The target is a bacterial helix-turn-helix type 11 domain-containing protein, or one domain of it: MQKIFMTAKEVQDFLEVSKTTAYQLINEMNQELTKLGYRVQRGKVNRQYFIEKYCYGNEVRKEV

The starting design is a 91-residue minibinder: SYSRIEILEAQLIRVENLLAMARALRGGREPPEPNPVLPLRPGELARRLRRRIRRARSRAELARLERVARSAISSMRDVLAQLRAEEAAAQ

Predicted complex (target, then binder):
Amino acid sequence: MQKIFMTAKEVQDFLEVSKTTAYQLINEMNQELTKLGYRVQRGKVNRQYFIEKYCYGNEVRKEV
Amino acid sequence: SYSRIEILEAQLIRVENLLAMARALRGGREPPEPNPVLPLRPGELARRLRRRIRRARSRAELARLERVARSAISSMRDVLAQLRAEEAAAQ
């Protein structure tokens, strides 16, 4: 269950950002997830979404 | 095109290569030959981590970057295990 969501502390450590920045990034990601119809938890972010965003390369598509 | 599992496996190898680099540098050794990775662009985490490892000026900084890499690897393995379980259940 906790493996499904990343905590703000995990995000902070992962990206080496401040606590404030981590919560800001989580909020932005959750706004996007809500627009896509996914359930969100306040102060946490879906782990798979986060990994795909930061580890897969969000910019895989070419710029033309 | 690559599946989500194939992409994650490749990006995991990339971060594992960065961990090995950081560990070698912290120990005063030459970085090992990286394991091959599929021809995919690195994600933002790998780009940030590589830059910081290359610019590190102390053993303490390299140790911190090793912890970042280990945490990333652990999280990526968790997601990979989840994806593999979902694939198996769909069969």

The site includes two helical stretches of the target, one around F14 and one from R47 to Y56, flanked by loops carrying the acidic E16 and E59. All structures and binding outcomes here come from computation, and none from experiment.

Each step mutates the reference, the best design so far. Target residues are labelled as such; all others belong to the binder.

## Step 1: Positions 46 and 76

Q: A46 makes no lasting contact, while M76 lies against target I51 and C55. What do A46L and M76I do?

A: Predicted binding is reduced, so the starting design remains the reference. I76 keeps both partners, and L46 reaches target C55 as L45 leaves it. The new leucine may simply displace its neighbour.

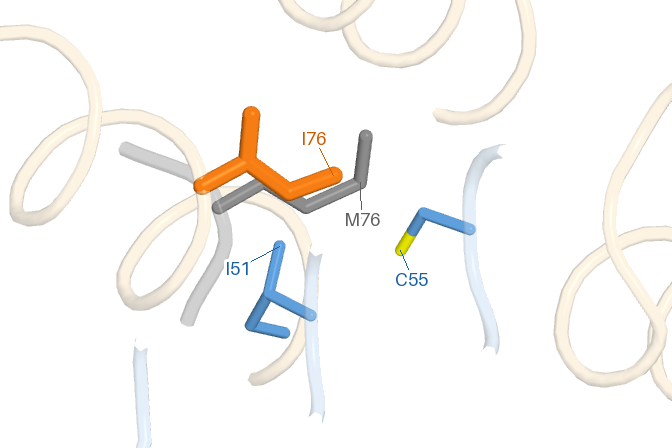
M76I, with the old side chain gray, the new one orange, and target I51 and C55 blue. Only one of the repeated predictions is pictured each time, with dashes for its possible hydrogen bonds; the description keeps to bonds found in a majority of the models.

## Step 2: Positions 7, 45 and 64

Q: I7 touches target Y56, and R64 forms a salt bridge with target E16. L45 meets target F14 and C55 and shares a backbone hydrogen bond with target Y54. How do I7R, L45F and R64K fare?

A: The design comes out behind in the prediction. It cannot be placed reliably on the target, so the cause is uncertain, though phenylalanine may crowd position 45.

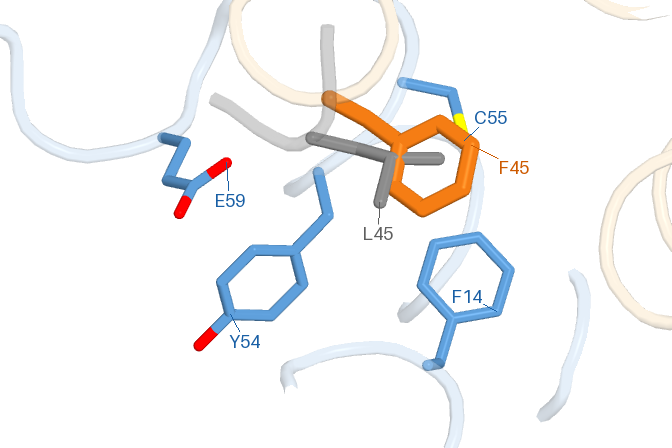
L45F beside target F14, Y54 and C55.

## Step 3: Position 7

Q: I7, in helix 1, rests on target Y56. Does I7L matter?

A: The variant is predicted to bind more weakly. L7 still meets target Y56, but contacts shift elsewhere, with M76 losing target I51 and L8 gaining it. These changes offer no clear explanation.

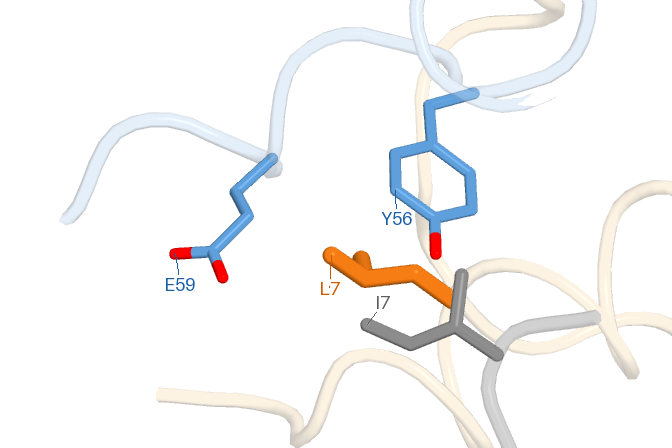
I7L beside target Y56 and E59.

## Step 4: Positions 38, 45 and 47

Q: Loop residue L38 has no regular partner, L45 sits against target F14 and C55, and binder R47 pairs with target E59. What follows from L38P, L45E and R47A?

A: Predicted binding is far weaker, and no reliable arrangement emerges. A charge in a hydrophobic patch is a plausible cause, but removing a salt bridge or stiffening the loop could also contribute.

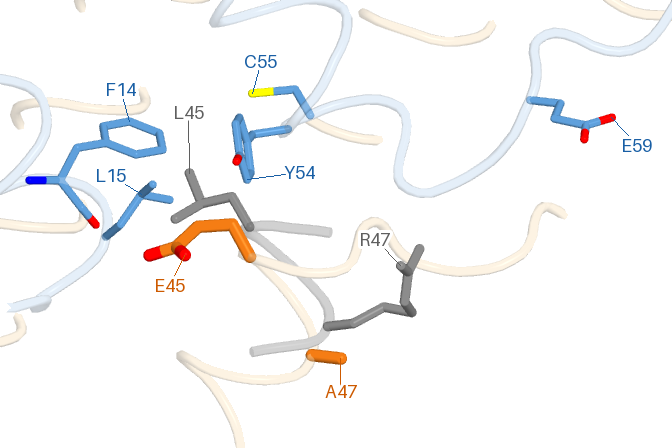
L45E and R47A with target F14, Y54, C55 and E59.

## Step 5: Positions 64 and 71

Q: In helix 3, R64 pairs with target E16, while S71 has no persistent contact. What happens with R64K and S71A?

A: This design comes out ahead in the prediction and becomes the reference. K64 gives up the salt bridge, while A71 and S75 now touch target F14. Alanine probably suits that aromatic ring better than polar serine, although neither mutation is tested alone.

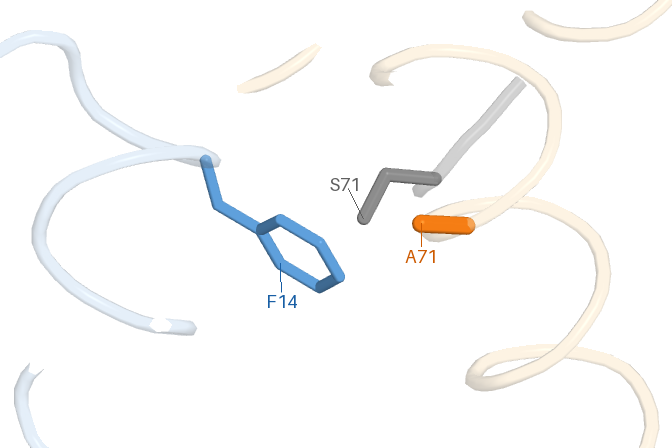
S71A beside target F14.

## Step 6: Positions 39 and 75

Q: Loop residue P39 touches target V60, with a hydrogen bond between their backbones. S75 meets target F14 and hydrogen-bonds to target R47. What about P39N and S75T?

A: Predicted binding is greatly reduced. N39 disengages, and T75 touches target F14, R47 and I51 without the hydrogen bond. A71 also loses target F14. The missing hydrogen bonds, or crowding by threonine's methyl group, may be responsible.

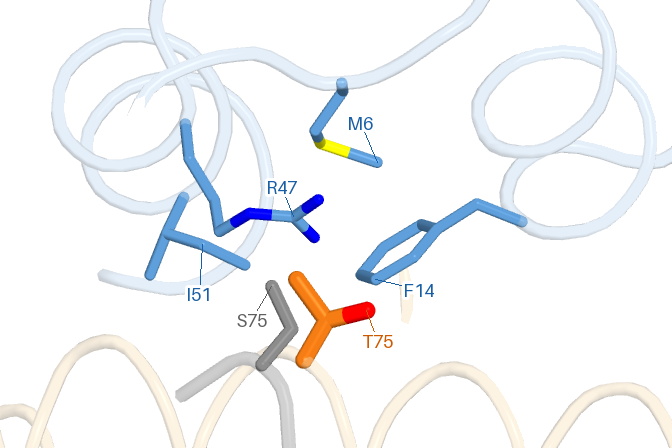
S75T among target M6, F14, R47 and I51.

## Step 7: Positions 11 and 52

Q: Q11 lies against target C55 and Y56. R52 pairs with target E16 and hydrogen-bonds to the backbone of target D13. How do Q11V and R52K compare?

A: The result is expected to be a weaker binder. V11 keeps both partners and K52 keeps the salt bridge, but the backbone bond disappears, and A71 and S75 leave target F14. Arginine's branched tip may serve two partners more readily than lysine's amine.

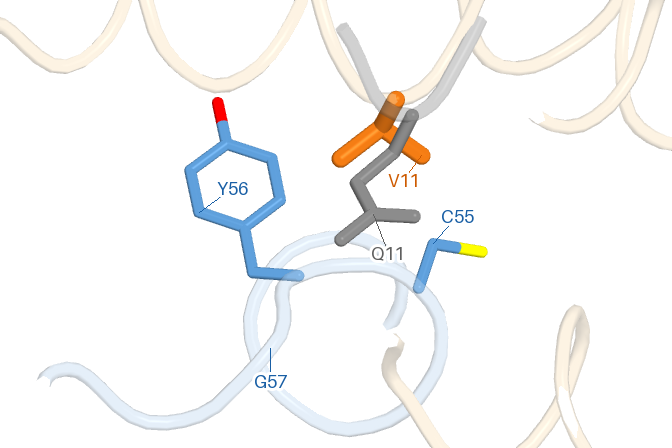
Q11V beside target C55, Y56 and G57.

## Step 8: Positions 7 and 11

Q: I7 and Q11 both touch target Y56, and Q11 also meets target C55. What do I7M and Q11N do?

A: The design comes out far behind in the prediction. M7 retains target Y56, whereas N11 loses it and bonds to the backbone of target C55. R4 loses its backbone hydrogen bond to target Y56, suggesting that helix 1 sits less well.

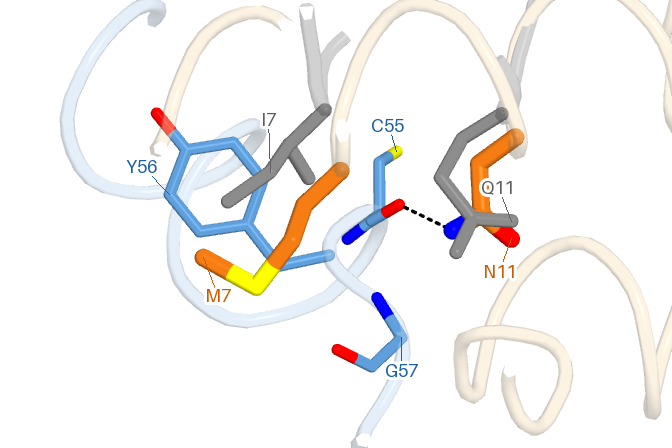
Q11N and I7M with target C55, Y56 and G57.

## Step 9: Position 72

Q: A72, in helix 3, touches target F14. What is the effect of A72M?

A: Predicted binding is improved, and the mutation joins the reference. M72 keeps target F14, while L45 gains target F50 and L8 trades target Y56 for target I51 and C55. A longer, flexible hydrophobic chain probably fills the space beside the ring better.

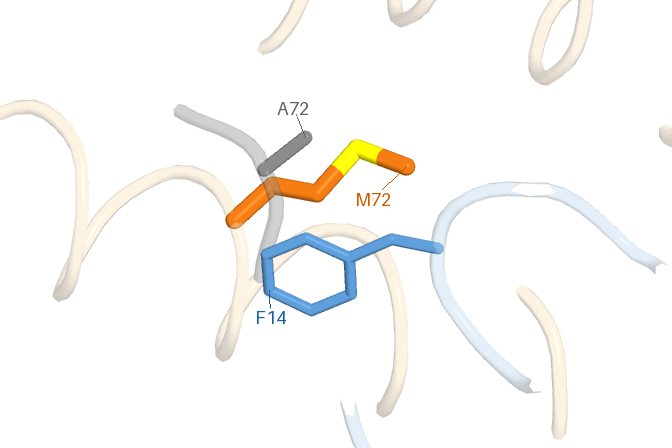
A72M beside target F14.

## Step 10: Position 7

Q: I7 now contacts target Y56 and V60. How does I7K fare?

A: Predicted binding is essentially unchanged, so the reference keeps I7. K7 loses target V60 but holds target Y56, which L8 regains. Lysine's hydrocarbon stem may stand in for isoleucine against the ring.

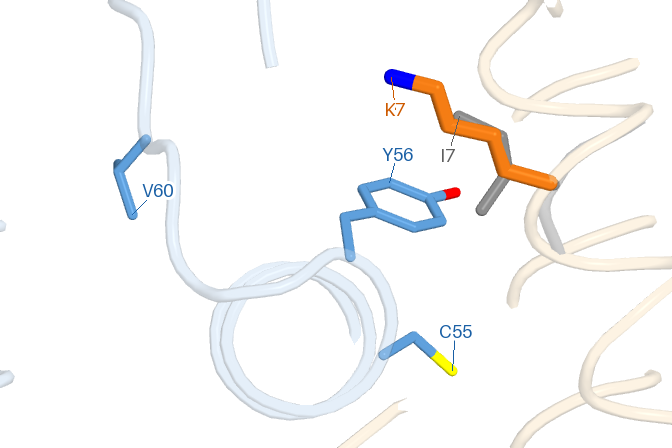
I7K with target C55, Y56 and V60.

## Step 11: Positions 23, 74 and 78

Q: R23 and S74 lack stable contacts, and D78 rests against target Q2. What comes of R23Q, S74A and D78S?

A: The design is predicted to bind more tightly, and all three mutations carry forward. Q23 stays out of contact, A74 grazes target Q2, and S78 still touches it. The interface changes too little to explain the gain.

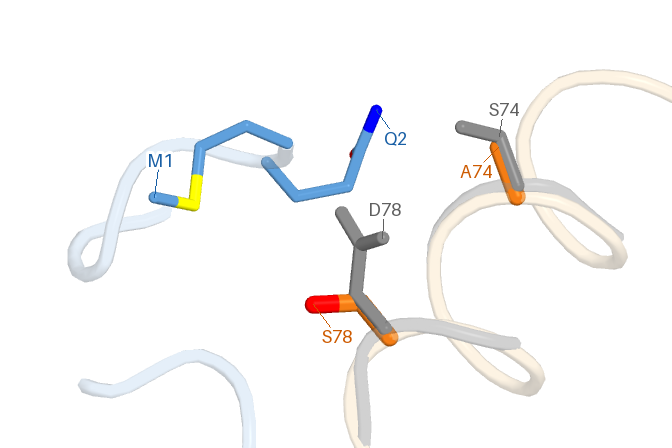
D78S and S74A near target M1 and Q2.

## Step 12: Positions 7 and 68

Q: I7 meets target Y56 and V60, while V68 touches target D13. What happens with I7L and V68W?

A: Predicted binding is weaker. W68 lies against target F14 and bonds to its backbone, but the binder shifts: L7 lacks the contact with target V60, and L8 leaves target I51 and C55. Tryptophan's bulk may drive the shift, though I7L is also unfavorable alone.

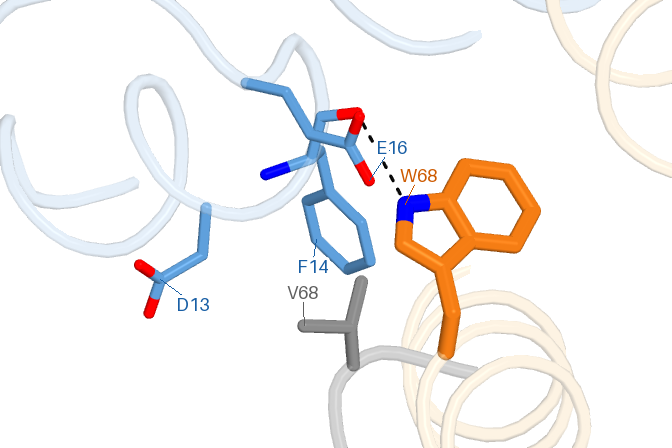
V68W beside target D13, F14 and E16.

## Step 13: Positions 7, 71 and 75

Q: I7 touches target Y56 and V60, and A71 touches target F14. S75 sits among target F14, R47 and I51, hydrogen-bonding to the arginine. What do I7R, A71Q and S75M do?

A: This variant is expected to be a much weaker binder. R7 and Q71 keep their aromatic partners, while M75 adds target M6 but loses the hydrogen bond. This face of helix 3 probably needs small side chains.

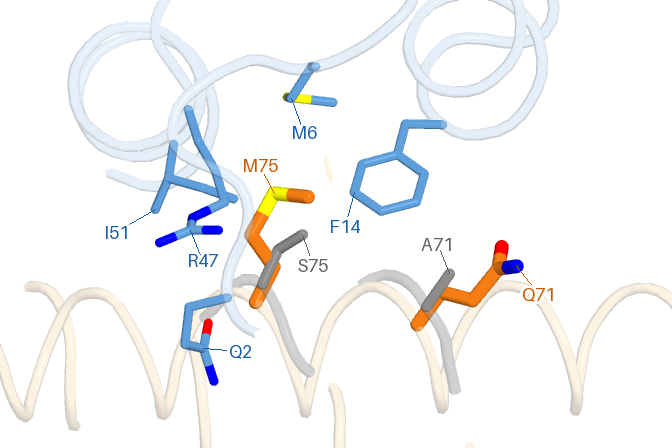
S75M and A71Q with target M6, F14, R47 and I51.

## Step 14: Position 72

Q: M72 lies against target F14. How does M72Y compare?

A: Predicted binding is sharply reduced. Y72 keeps target F14 and adds a hydrogen bond to its backbone, but L45 loses target F50, L8 loses target C55, and R52 loses its bond to target D13. A rigid ring apparently fits poorly where methionine can bend.

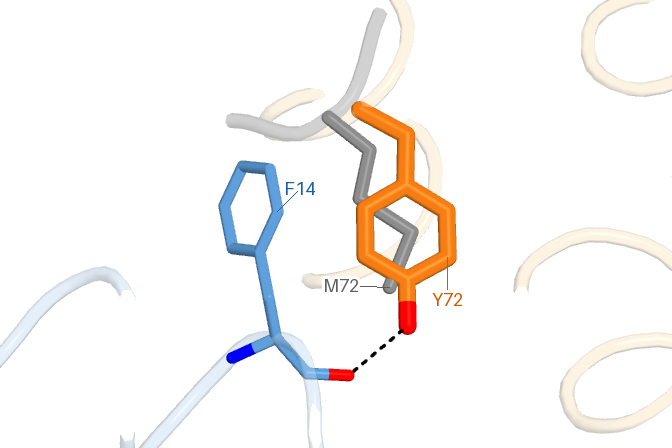
M72Y beside target F14.

## Step 15: Positions 42 and 74

Q: Loop residue P42 brushes target E59, and A74 brushes target Q2. What follows from P42K and A74L?

A: The design comes out about level in the prediction, and the reference stands. K42 finds no lasting partner, L74 still only grazes target Q2, and M76 loses target C55. Both mutated positions seem peripheral.

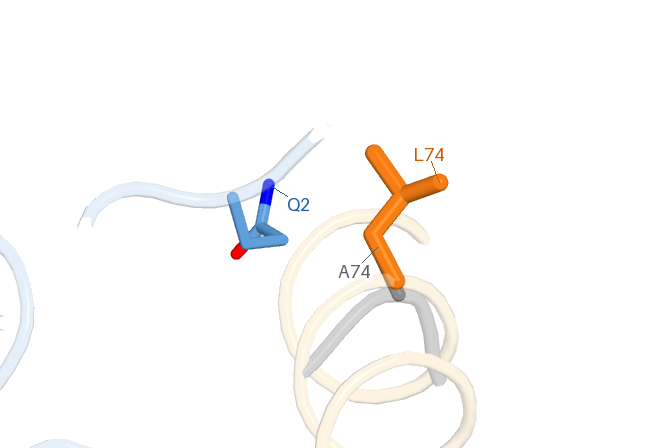
A74L near target Q2.

## Step 16: Positions 7 and 41

Q: I7 contacts target Y56 and V60, while loop residue R41 skims target N58 and E59. What about I7R and R41P?

A: Predicted binding is about the same, and neither mutation is kept. R7 holds target Y56 and trades target V60 for a salt bridge with target E59; P41 is out of contact. This tolerance suggests that the other mutations account for the losses in steps 2 and 13.

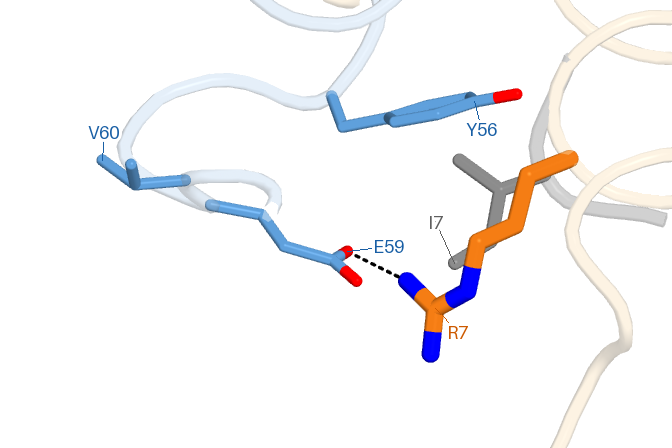
I7R with target Y56, E59 and V60.

## Step 17: Positions 48 and 52

Q: In helix 2, R48 bonds to the backbone of target L15, and R52 to that of target D13 while pairing with target E16. What do R48K and R52K do?

A: The design is predicted to bind more weakly. Both lysines pair with target E16 and K48 keeps its backbone bond, but the bond to target D13 goes and the binder shifts. As in step 7, charge alone seems unable to replace arginine's geometry.

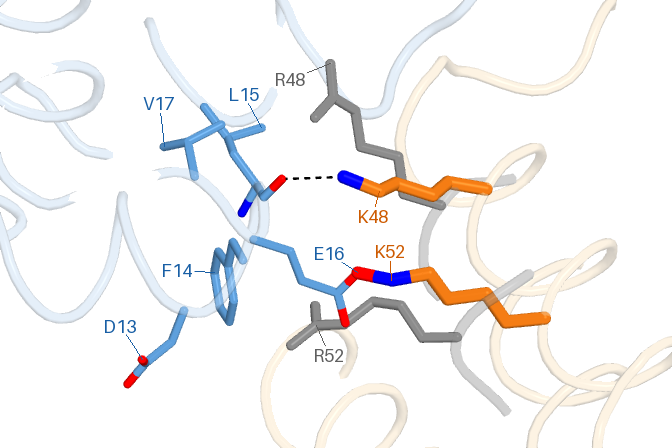
R52K and R48K along target D13, F14, L15 and E16.

## What this target wants

The best design comes from step 11 and carries R23Q, R64K, S71A, A72M, S74A and D78S. Its modelled interface is confident, and its predicted binding is far stronger than the starting design's.

Its sequence is: SYSRIEILEAQLIRVENLLAMAQALRGGREPPEPNPVLPLRPGELARRLRRRIRRARSRAELAKLERVARAMIASMRSVLAQLRAEEAAAQ

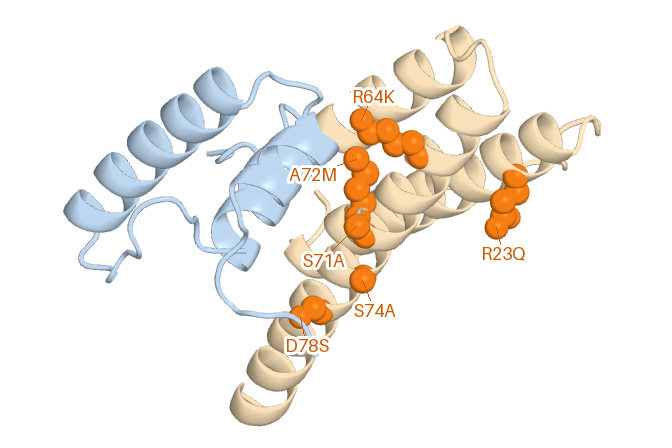
The final complex, with the target pale blue, the binder pale orange and the changed side chains as orange spheres.

The predictions favor a close fit around target F14: a small nonpolar residue at 71, flexible methionine at 72, and serine at 75 to hydrogen-bond with target R47. Of the gains, only A72M is isolated. L45 adds hydrophobic contact with target F14, F50 and Y54, and both E44 and L45 bond backbone to backbone with that tyrosine.

Around this core, the favored design keeps hydrophobic L8, M76 and V79 along target I51 and C55, with Q11 beside target C55. Its arginines at 4, 48 and 52 supply backbone hydrogen bonds and, between them, salt bridges to target E52 and E16. Position 7 accepts isoleucine, lysine or arginine, but fares worse with leucine.

The predictions argue against tyrosine at 72. Less directly, because these mutations come in groups, they disfavor larger residues at 68, 71 and 75, glutamate or phenylalanine at 45, shorter residues at 11, and lysine at 52. An added contact is worth little when it unsettles the rest of the interface.